Biochemist: The target is Lipocalin 9, with this sequence: MALLLLLLPPLGLGPGPASAQELNLQSVVRGNYDLAKVWGDWYSIAMAASDVRRIREGGDLRVFIQKIEGAAGGSLRFFFHFMLLGDCVEVALVCEKTERSGECTLAHMGDNRVVLTETDYNLYAAFHLHSVRNRTQTRVMALYGRIPELPHSFLHRFESLCRKHGLGPQHILSLSTQDPCVLDRQ

The starting minibinder is: MDEEERKRRRKIVKEVFEANDDDFDVEFLDNLSDETWEMLYNLLIKAIRSGKNSEAVLFKIMLIIKSKQ

Structure prediction before any mutation:
């Protein structure tokens, strides 16, 4: 076991860029986050919503992450783009940090609480959004990846997280390669 | 564009946003550039003319405004 691990190129994905990393549960963090480690480029891999229409084509919450940056006071700035009326639009949203690790809030058409539910920093991050508007509650989960597509083990993990928030398979959509604003998309 | 048309367009934009978000700070819109106001008006008119999923389109237009704060 240990000798085999020393003979593989486990540090850094071997020589080919096509080598995919699998989910390593020992690297997963679920609290006491180092938020600077979630800064940088991200791709939208999957979403789940209690009302799936909001994340389908034409849905108002169907947005694609570009990156996360730090903002004042330890807050996070999220960069998204999306198709709107035939044009691609980019937005940057500041989510204001609370006293809870990995939690921030944003006022936009209601009250929104965003929570980083788990990450390994280097490959994926899962976020939960609880939105309240006009007494209607909406729950959204998002799976972000450092690369445009993640191995199935990450999607299986995401499904388990969604179940903990009452979201079954019928609430989940894949967003990998679905970004209409990517030039190499058919 | 003359001043009266500009005022009319800005009033229309403010009224739509107030109708769609009770907590929206319409006074912030007065800080936006004339170019941004023109973009918002044109997007709003295009959304109304499309007739499809107009609430979702307005949500995203308001997301653009939030991004400029």
């Amino acid at each position: 076991m240990a000798l085999l691990l020393l003979l593989l190129p486990p540090l850094g994905l071997g020589p080919g860029p096509a080598s995919a990393q699998e989910l390593n549960l020992q690297s997963v963090v679920r609290g006491n986050y180092d938020l600077a480690k979630v800064w940088g480029d991200w791709y939208s891999i999957a979403m789940a919503a209690s009302d799936v229409r909001r994340i389908r084509e034409g849905g108002d919450l169907r947005v694609f992450i570009q990156k996360i940056e730090g903002a004042a006071g330890g807050s996070l700035r999220f960069f998204f783009h999306f198709m709107l009326l035939g044009d691609c639009v980019e937005v940057a949203l500041v989510c204001e940090k609370t006293e809870r690790s990995g939690e921030c809030t944003l006022a936009h058409m209601g009250d929104n609480r965003v929570v980083l539910t788990e990450t390994d920093y280097n490959l994926y991050a899962a976020f939960h959004l609880h939105s309240v508007r006009n007494r209607t509650q909406t729950r959204v989960m998002a799976l972000y990846g450092r690369i445009p597509e993640l191995p199935h083990s990450f999607l299986h993990r995401f499904e388990s997280l969604c179940r903990k928030h009452g979201l079954g398979p019928q609430h989940i959509l894949s967003l990998s390669t679905q970004d209409p604003c990517v030039l190499d998309r058919q | 564009m003359d001043e009266e048309e500009r005022k009319r367009r800005r009033k229309i934009v403010k009224e739509v946003f107030e109708a769609n978000d009770d907590d929206f700070d319409v006074e912030f819109l007065d800080n936006l550039s004339d170019e941004t106001w023109e973009m918002l008006y044109n997007l709003l008119i295009k959304a109304i003319r499309s007739g499809k999923n107009s609430e979702a389109v307005l949500f995203k237009i308001m997301l653009i405004i939030k991004s400029k704060q």

Structural biologist: Nothing here is measured in an assay; both the structures and the effects on binding are computed predictions.

Biochemist: R10M+N20Y: good idea or bad idea for binding?

Structural biologist: Good idea; predicted affinity rises. Neither new residue in helix 1 keeps a contact with the target, and the backbone hydrogen bond from position 20 to target R133 disappears. Elsewhere, binder A47 and K52 now meet target L85, and binder I64 meets target F82, so the benefit may be indirect. This variant becomes the template, the design that receives further changes.

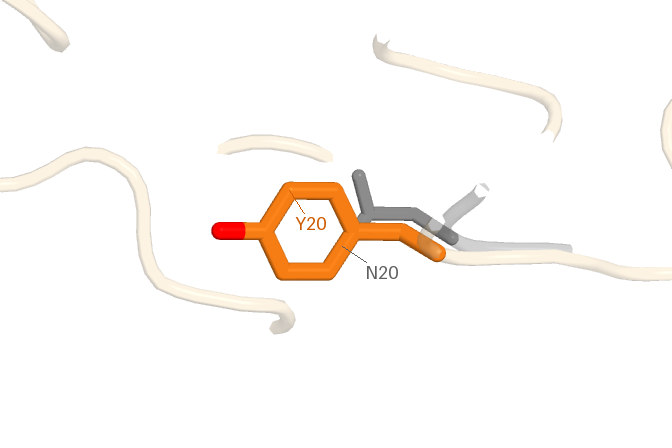
N20Y, with the old binder laid onto the new pose, the old side chain gray and the new orange; target residues, blue in close-ups, are too distant to appear. Each close-up shows one of several predicted models, with close polar atoms joined by dashes; the text follows the consensus of the predictions, so the two can differ.

Biochemist: Claim: M62T+S67N binds better than the template. Agree or disagree?

Structural biologist: Disagree; it is predicted to bind worse. In helix 4, T62 rests against target M109, while N67 keeps serine's contact with target V91 and its hydrogen bond to the A92 backbone. However, binder I64 and K66 lose target V91 and L93, respectively. Looser packing along that nonpolar strand may be the cost.

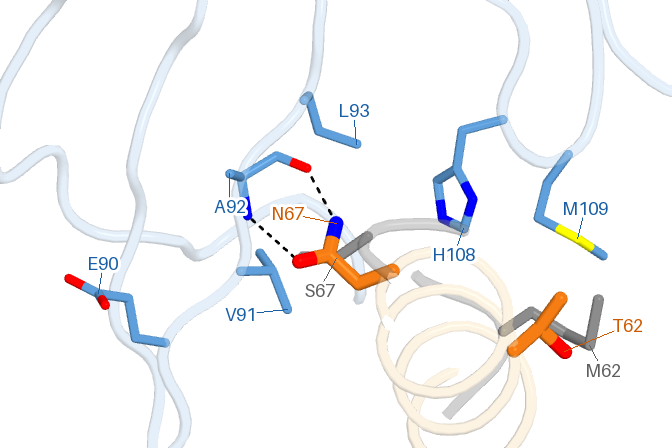
S67N and M62T near target V91, A92, L93, H108 and M109.

Biochemist: Is D21N+S50W+F59N a stronger binder than the template?

Structural biologist: No, far weaker in the prediction, and the pose changes. In a binder loop, D21N removes a salt bridge to target R133, while in helix 4, F59N gives up target D60, L61 and M109. The bulky W50 in helix 3 reaches target V63, F82, V91 and L93, but those hydrophobic contacts apparently cannot compensate.

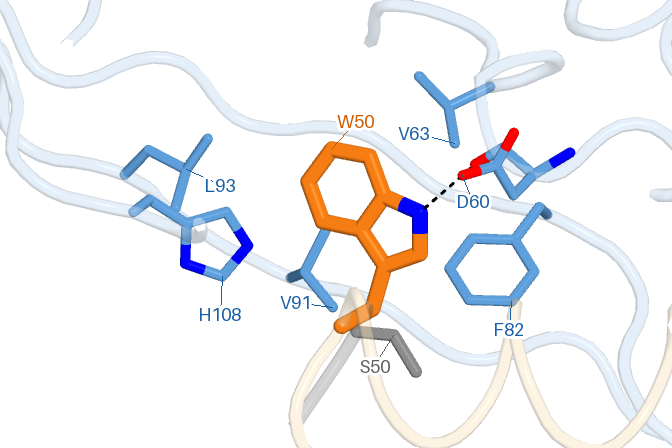
S50W, with the old binder laid onto the new pose, near target D60, V63, F82, V91 and L93.

Biochemist: Is L43K+K46S+F59L a good idea or a bad one?

Structural biologist: A good one; computed affinity rises, and the template takes all three changes. In helix 3, L43 only grazes target L85, whereas K43 lies along target L84, L85 and D87, hydrogen-bonds to the L84 backbone and forms a salt bridge with D87. Lysine's hydrocarbon stem and charged tip plausibly suit this mixed patch. S46 surrenders the old lysine's bonds to target L85 and D87, and L59 keeps target D60 and M109 but loses L61. No single change can take the credit.

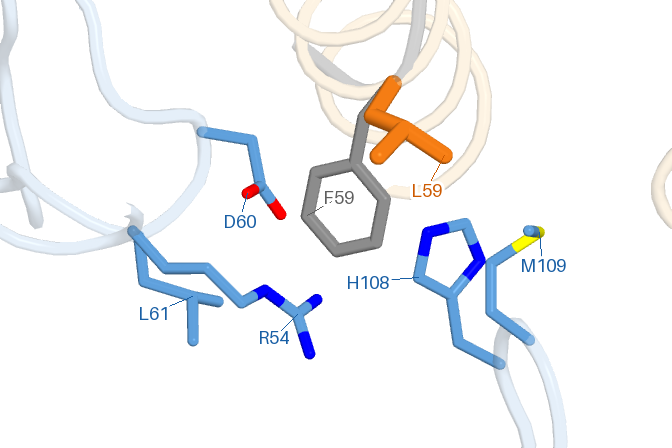
F59L near target D60, L61, H108 and M109.

Biochemist: Claim: A56H+M62L improves on this template. Do you agree?

Structural biologist: No; it is predicted to bind far worse. In helix 4, H56 keeps alanine's contact with target D60, adds G58 and G59, and hydrogen-bonds to the G58 backbone. L62 meets target M109 as methionine does. Histidine may be too bulky beside this target loop and shift the binder, since binder F24 loses target H108 and binder K43 fits less closely against target D87.

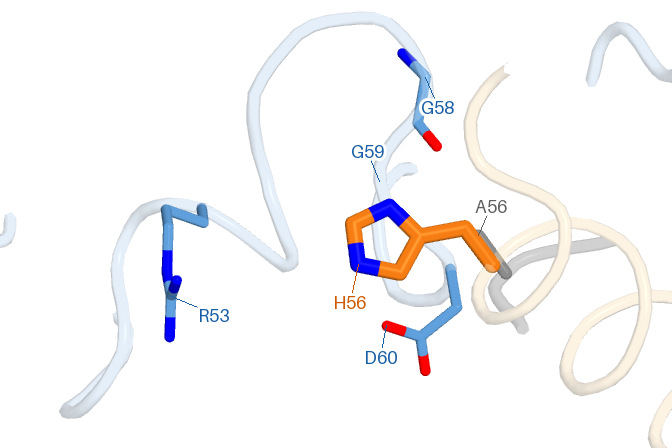
A56H beside target G58, G59 and D60.

Biochemist: Does F24Y+K60M bind more strongly than the template?

Structural biologist: No, modelled binding is much weaker. The binder's loop residue 24 trades target H108 for M109. In helix 4, M60 preserves lysine's contacts with target D60, F82 and L84, but cannot donate its hydrogen bonds to the backbone of target G59 and R62. That is a plausible cost, though F24Y may contribute.

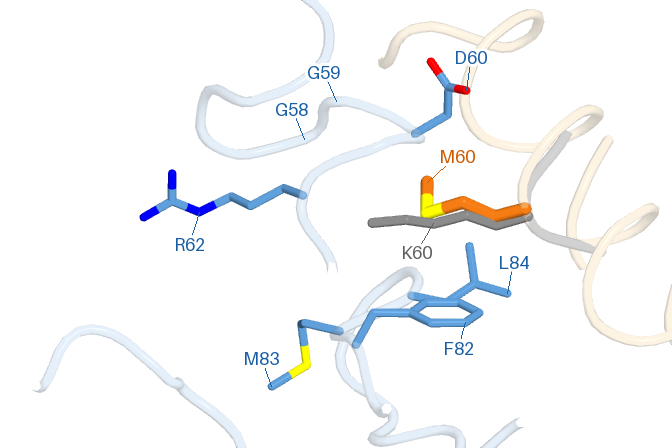
K60M among target G59, D60, R62, F82 and L84.

Biochemist: E3K+F28L+K60M: good or bad for binding?

Structural biologist: Bad; predicted binding drops sharply. Binder positions 3 and 28, in helices 1 and 2, have no lasting target contact before or after. M60 again lacks both hydrogen bonds, and binder F24 leaves target H108. The repetition suggests that lysine's ammonium group matters at position 60.

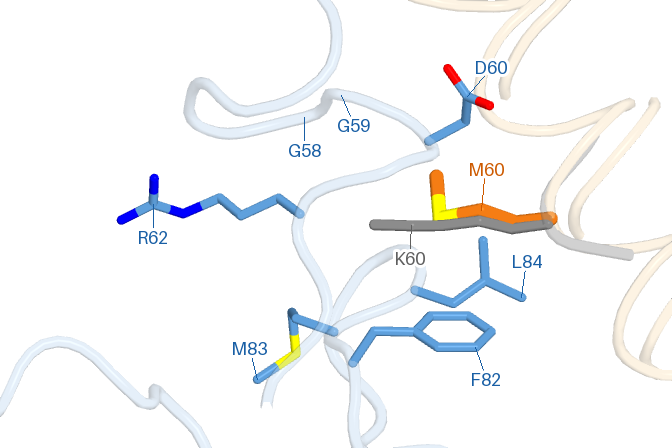
K60M with target G58, G59, D60 and R62.

Biochemist: Claim: D21Q+I45M+L59N is the better binder. Agree or disagree?

Structural biologist: Disagree; the prediction is worse. The template's D21 lies against target M109 and hydrogen-bonds to its backbone, whereas Q21 only brushes target M109 and R133. Position 45 in helix 3 stays out of the interface. N59 retains leucine's neighbours and adds a hydrogen bond to target D60, which may not repay the cost of taking an amide out of water.

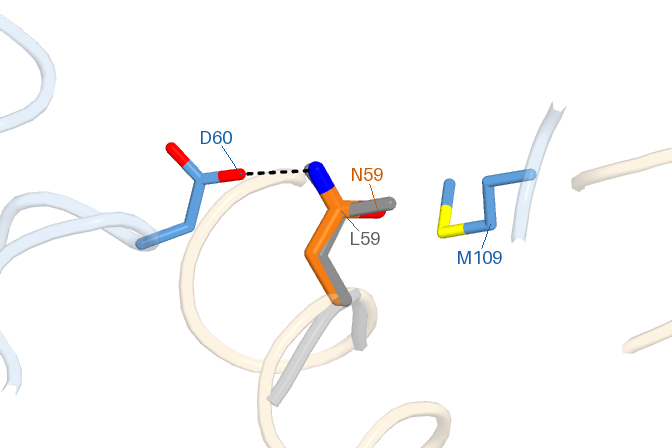
L59N beside target D60 and M109.

Biochemist: Is R9Y+D21Q+K52A stronger than the template?

Structural biologist: No, it is expected to be far weaker. Position 9 in helix 1 holds no target contact either way, and the binder's loop residue A52 merely skims target L85. The clearest loss is again at position 21, where the longer, neutral glutamine fails to keep aspartate's bond to target M109.

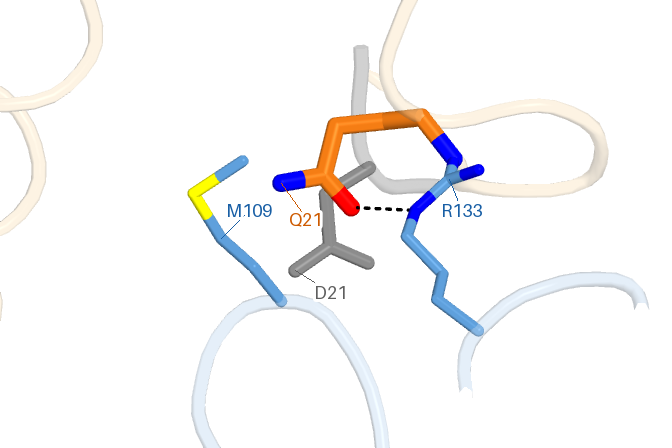
D21Q near target M109 and R133.

Biochemist: What about D21Q+K60M, good idea or bad?

Structural biologist: Bad; computed affinity falls steeply. Here Q21 does lie against target M109 and hydrogen-bonds to target R133. Still, the two changes together remove the bonds to the target backbone at M109, G59 and R62, and a bond to a flexible arginine seems a poor substitute.

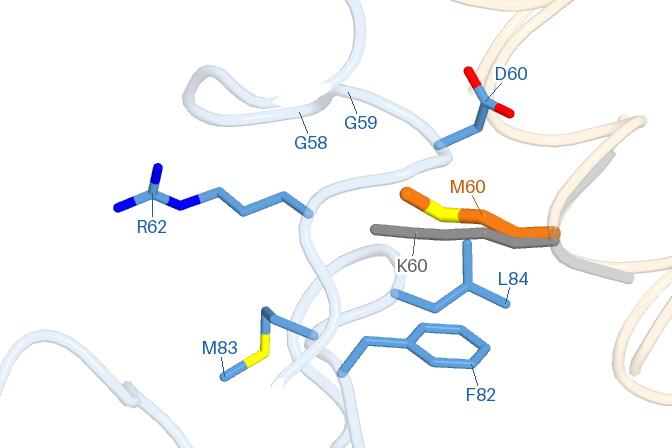
K60M near target G59, R62, F82 and L84.

Biochemist: Suppose I claim that D21Q+L59N beats the template.

Structural biologist: I disagree; it is predicted to bind far worse. Q21 touches target M109 and R133 without aspartate's hydrogen bond, and N59 again bonds to target D60. Binder Y20 loses its backbone bond to target R133, and binder F24 loses target H108. The contacts don't explain why the penalty is milder when I45M is included.

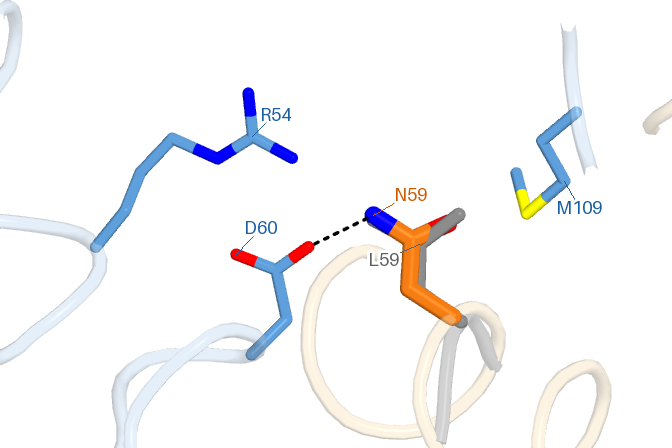
L59N with target R54, D60 and M109.

Biochemist: Is D21Q+A56T a stronger binder?

Structural biologist: No, much weaker by prediction. Q21 again lacks the bond to target M109. T56, like histidine there, adds a hydrogen bond to the target G58 backbone, but nearby binder L59 loses target M109. Branched threonine may crowd a spot that fits alanine, although D21Q could account for the drop.

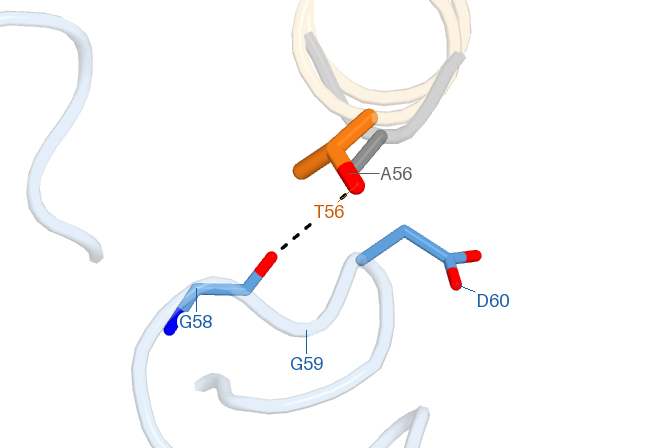
A56T beside target G58, G59 and D60.

Biochemist: E4A+D21Q+L63M: good idea or bad idea?

Structural biologist: Bad idea; modelled binding drops a long way. Position 4 in helix 1 has no stable target partner in either form. In helix 4, M63 extends leucine's contact with target L93 to V63 and V91, a chemically reasonable match. But Q21 lacks aspartate's hydrogen bond and binder F24 leaves target H108, so that binder loop is the likelier problem.

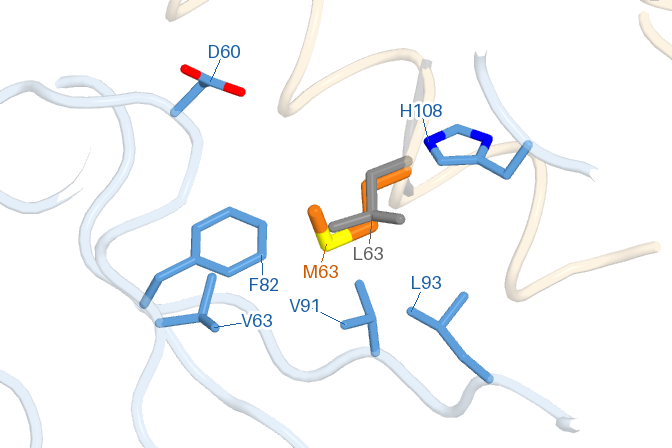
L63M among target V63, F82, V91 and L93.

Biochemist: Claim: D21E+A56G+M62F binds better than the template. Agree?

Structural biologist: Disagree; computed binding is far worse. E21 keeps the negative charge and forms a salt bridge with target R133, yet loses the bond to the M109 backbone, hinting that length matters too. G56, without alanine's methyl group, hardly reaches target D60, while F62 still meets target M109. The three effects cannot be separated.

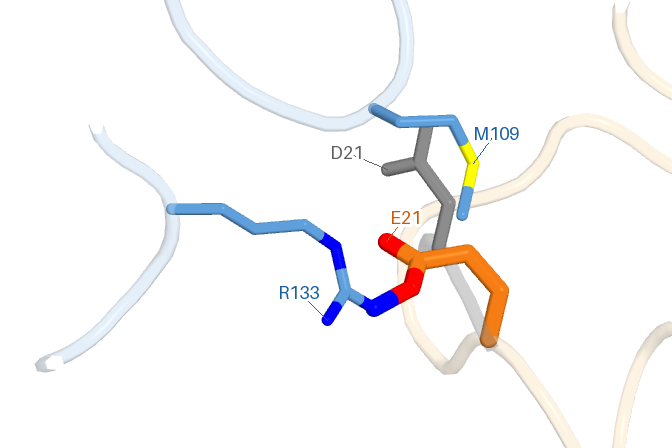
D21E near target M109 and R133.

Biochemist: Is M39F+L63M stronger than the template?

Structural biologist: No, it is predicted to be about equivalent, so the template stays. In helix 3, F39 reaches target D87 and V89, where methionine has no regular contact, and M63 again spans target V63, V91 and L93. Meanwhile, binder K60 loses its bond to target R62. Gains and losses may cancel; methionine at 63 appears tolerable, at least alongside F39.

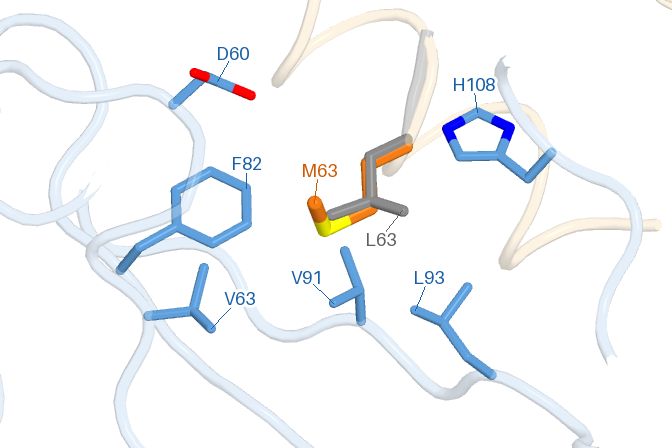
L63M with target V63, V91, L93 and H108.

Biochemist: Is I12T+M62K+K66A good or bad for binding?

Structural biologist: Bad; predicted affinity falls sharply. In helix 4, K62 still touches target M109 but brings a charge to that nonpolar side chain. A66 meets target H108 and M109 but forfeits lysine's hydrogen bond to the target A107 backbone. Position 12 in helix 1 stays off the target, so any effect there presumably acts through the binder's fold.

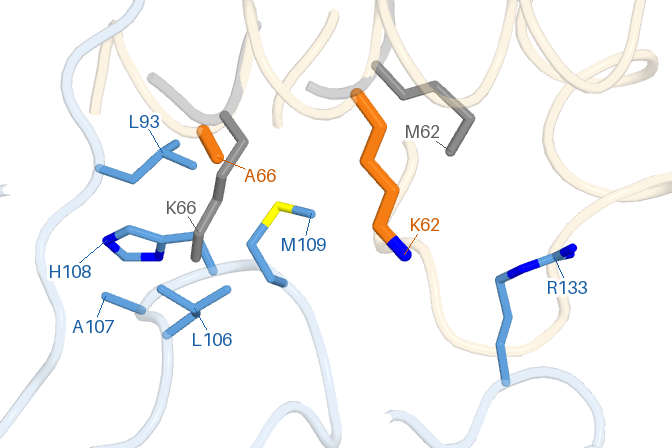
K66A and M62K near target A107, H108 and M109.

Biochemist: Claim: K43I+L63I+S67M is a better binder. Agree or disagree?

Structural biologist: Disagree; it is predicted to be far worse, and its placement is too uncertain to read new contacts. Isoleucine cannot reproduce K43's salt bridge to target D87. The other changes reshape side chains that face target L93 and V91 in the template, which might also spoil the fit.

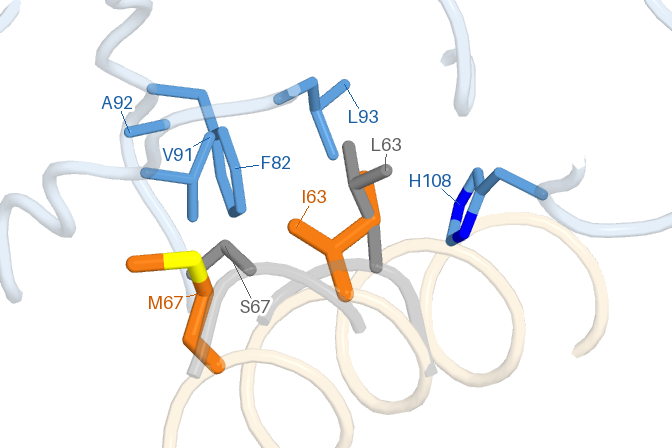
L63I and S67M with target F82, V91, A92 and L93.

Biochemist: Is A47L+K60I+K66F stronger than the template?

Structural biologist: No, far weaker in the prediction, again without a reliable placement. L47 adds bulk in helix 3, where alanine just grazes target L85. The other changes replace lysines that bond to the target backbone at G59, R62 and A107. Nonpolar side chains cannot make such bonds, which is a possible explanation.

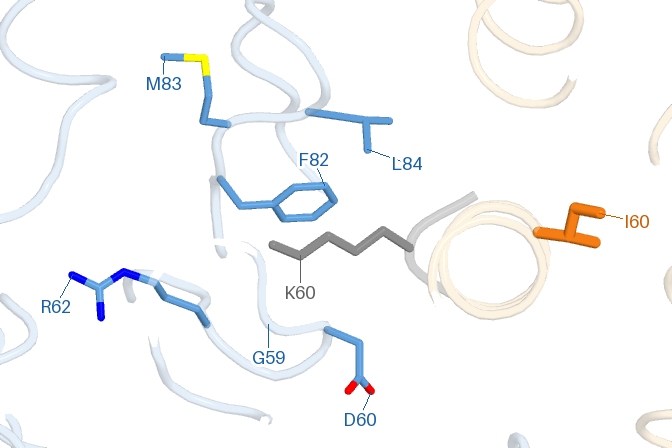
K60I, with the variant laid onto the template's pose, near target G59, D60, R62, F82 and L84.

Biochemist: Which design comes out best overall?

Structural biologist: The one carrying R10M+N20Y+L43K+K46S+F59L. It is predicted to bind far better than the starting design, with a confidently modelled interface. Its sequence is: MDEEERKRRMKIVKEVFEAYDDDFDVEFLDNLSDETWEMLYNKLISAIRSGKNSEAVLLKIMLIIKSKQ

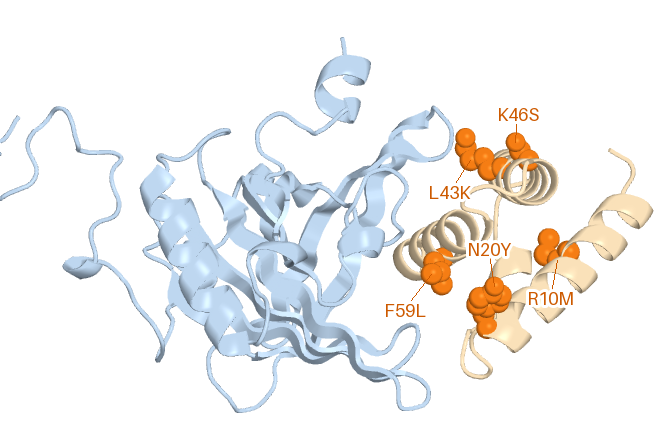
The whole final complex, with the target pale blue, the binder pale orange and the side chains that differ from the start as orange spheres.

Biochemist: So what does this target want from a binder?

Structural biologist: The predictions favor a nonpolar face held by well-placed polar groups. On binder helix 4, V57, L63 and I64 cover target F82, L84, L85, V89, V91 and L93, while binder L59 and M62 meet target M109. Small residues complete that face: binder A56 against target D60, and binder S67 against target V91.

The favored polar groups mostly address the target's backbone. Binder K60 bonds to target G59 and R62, binder K66 to target A107, and binder K43 to target L84, with a salt bridge to D87. In the binder loop, the short, acidic D21 bonds to target M109, while aromatic F24 leans on target H108.

Because the changes come in groups, these preferences are inferences, best supported for D21 and K60. The predictions argue against replacing either, and more tentatively against resizing A56, putting polar residues at 59 or 62, or making 43 or 66 nonpolar. They favor keeping those backbone hydrogen bonds over trading them for more hydrophobic contact.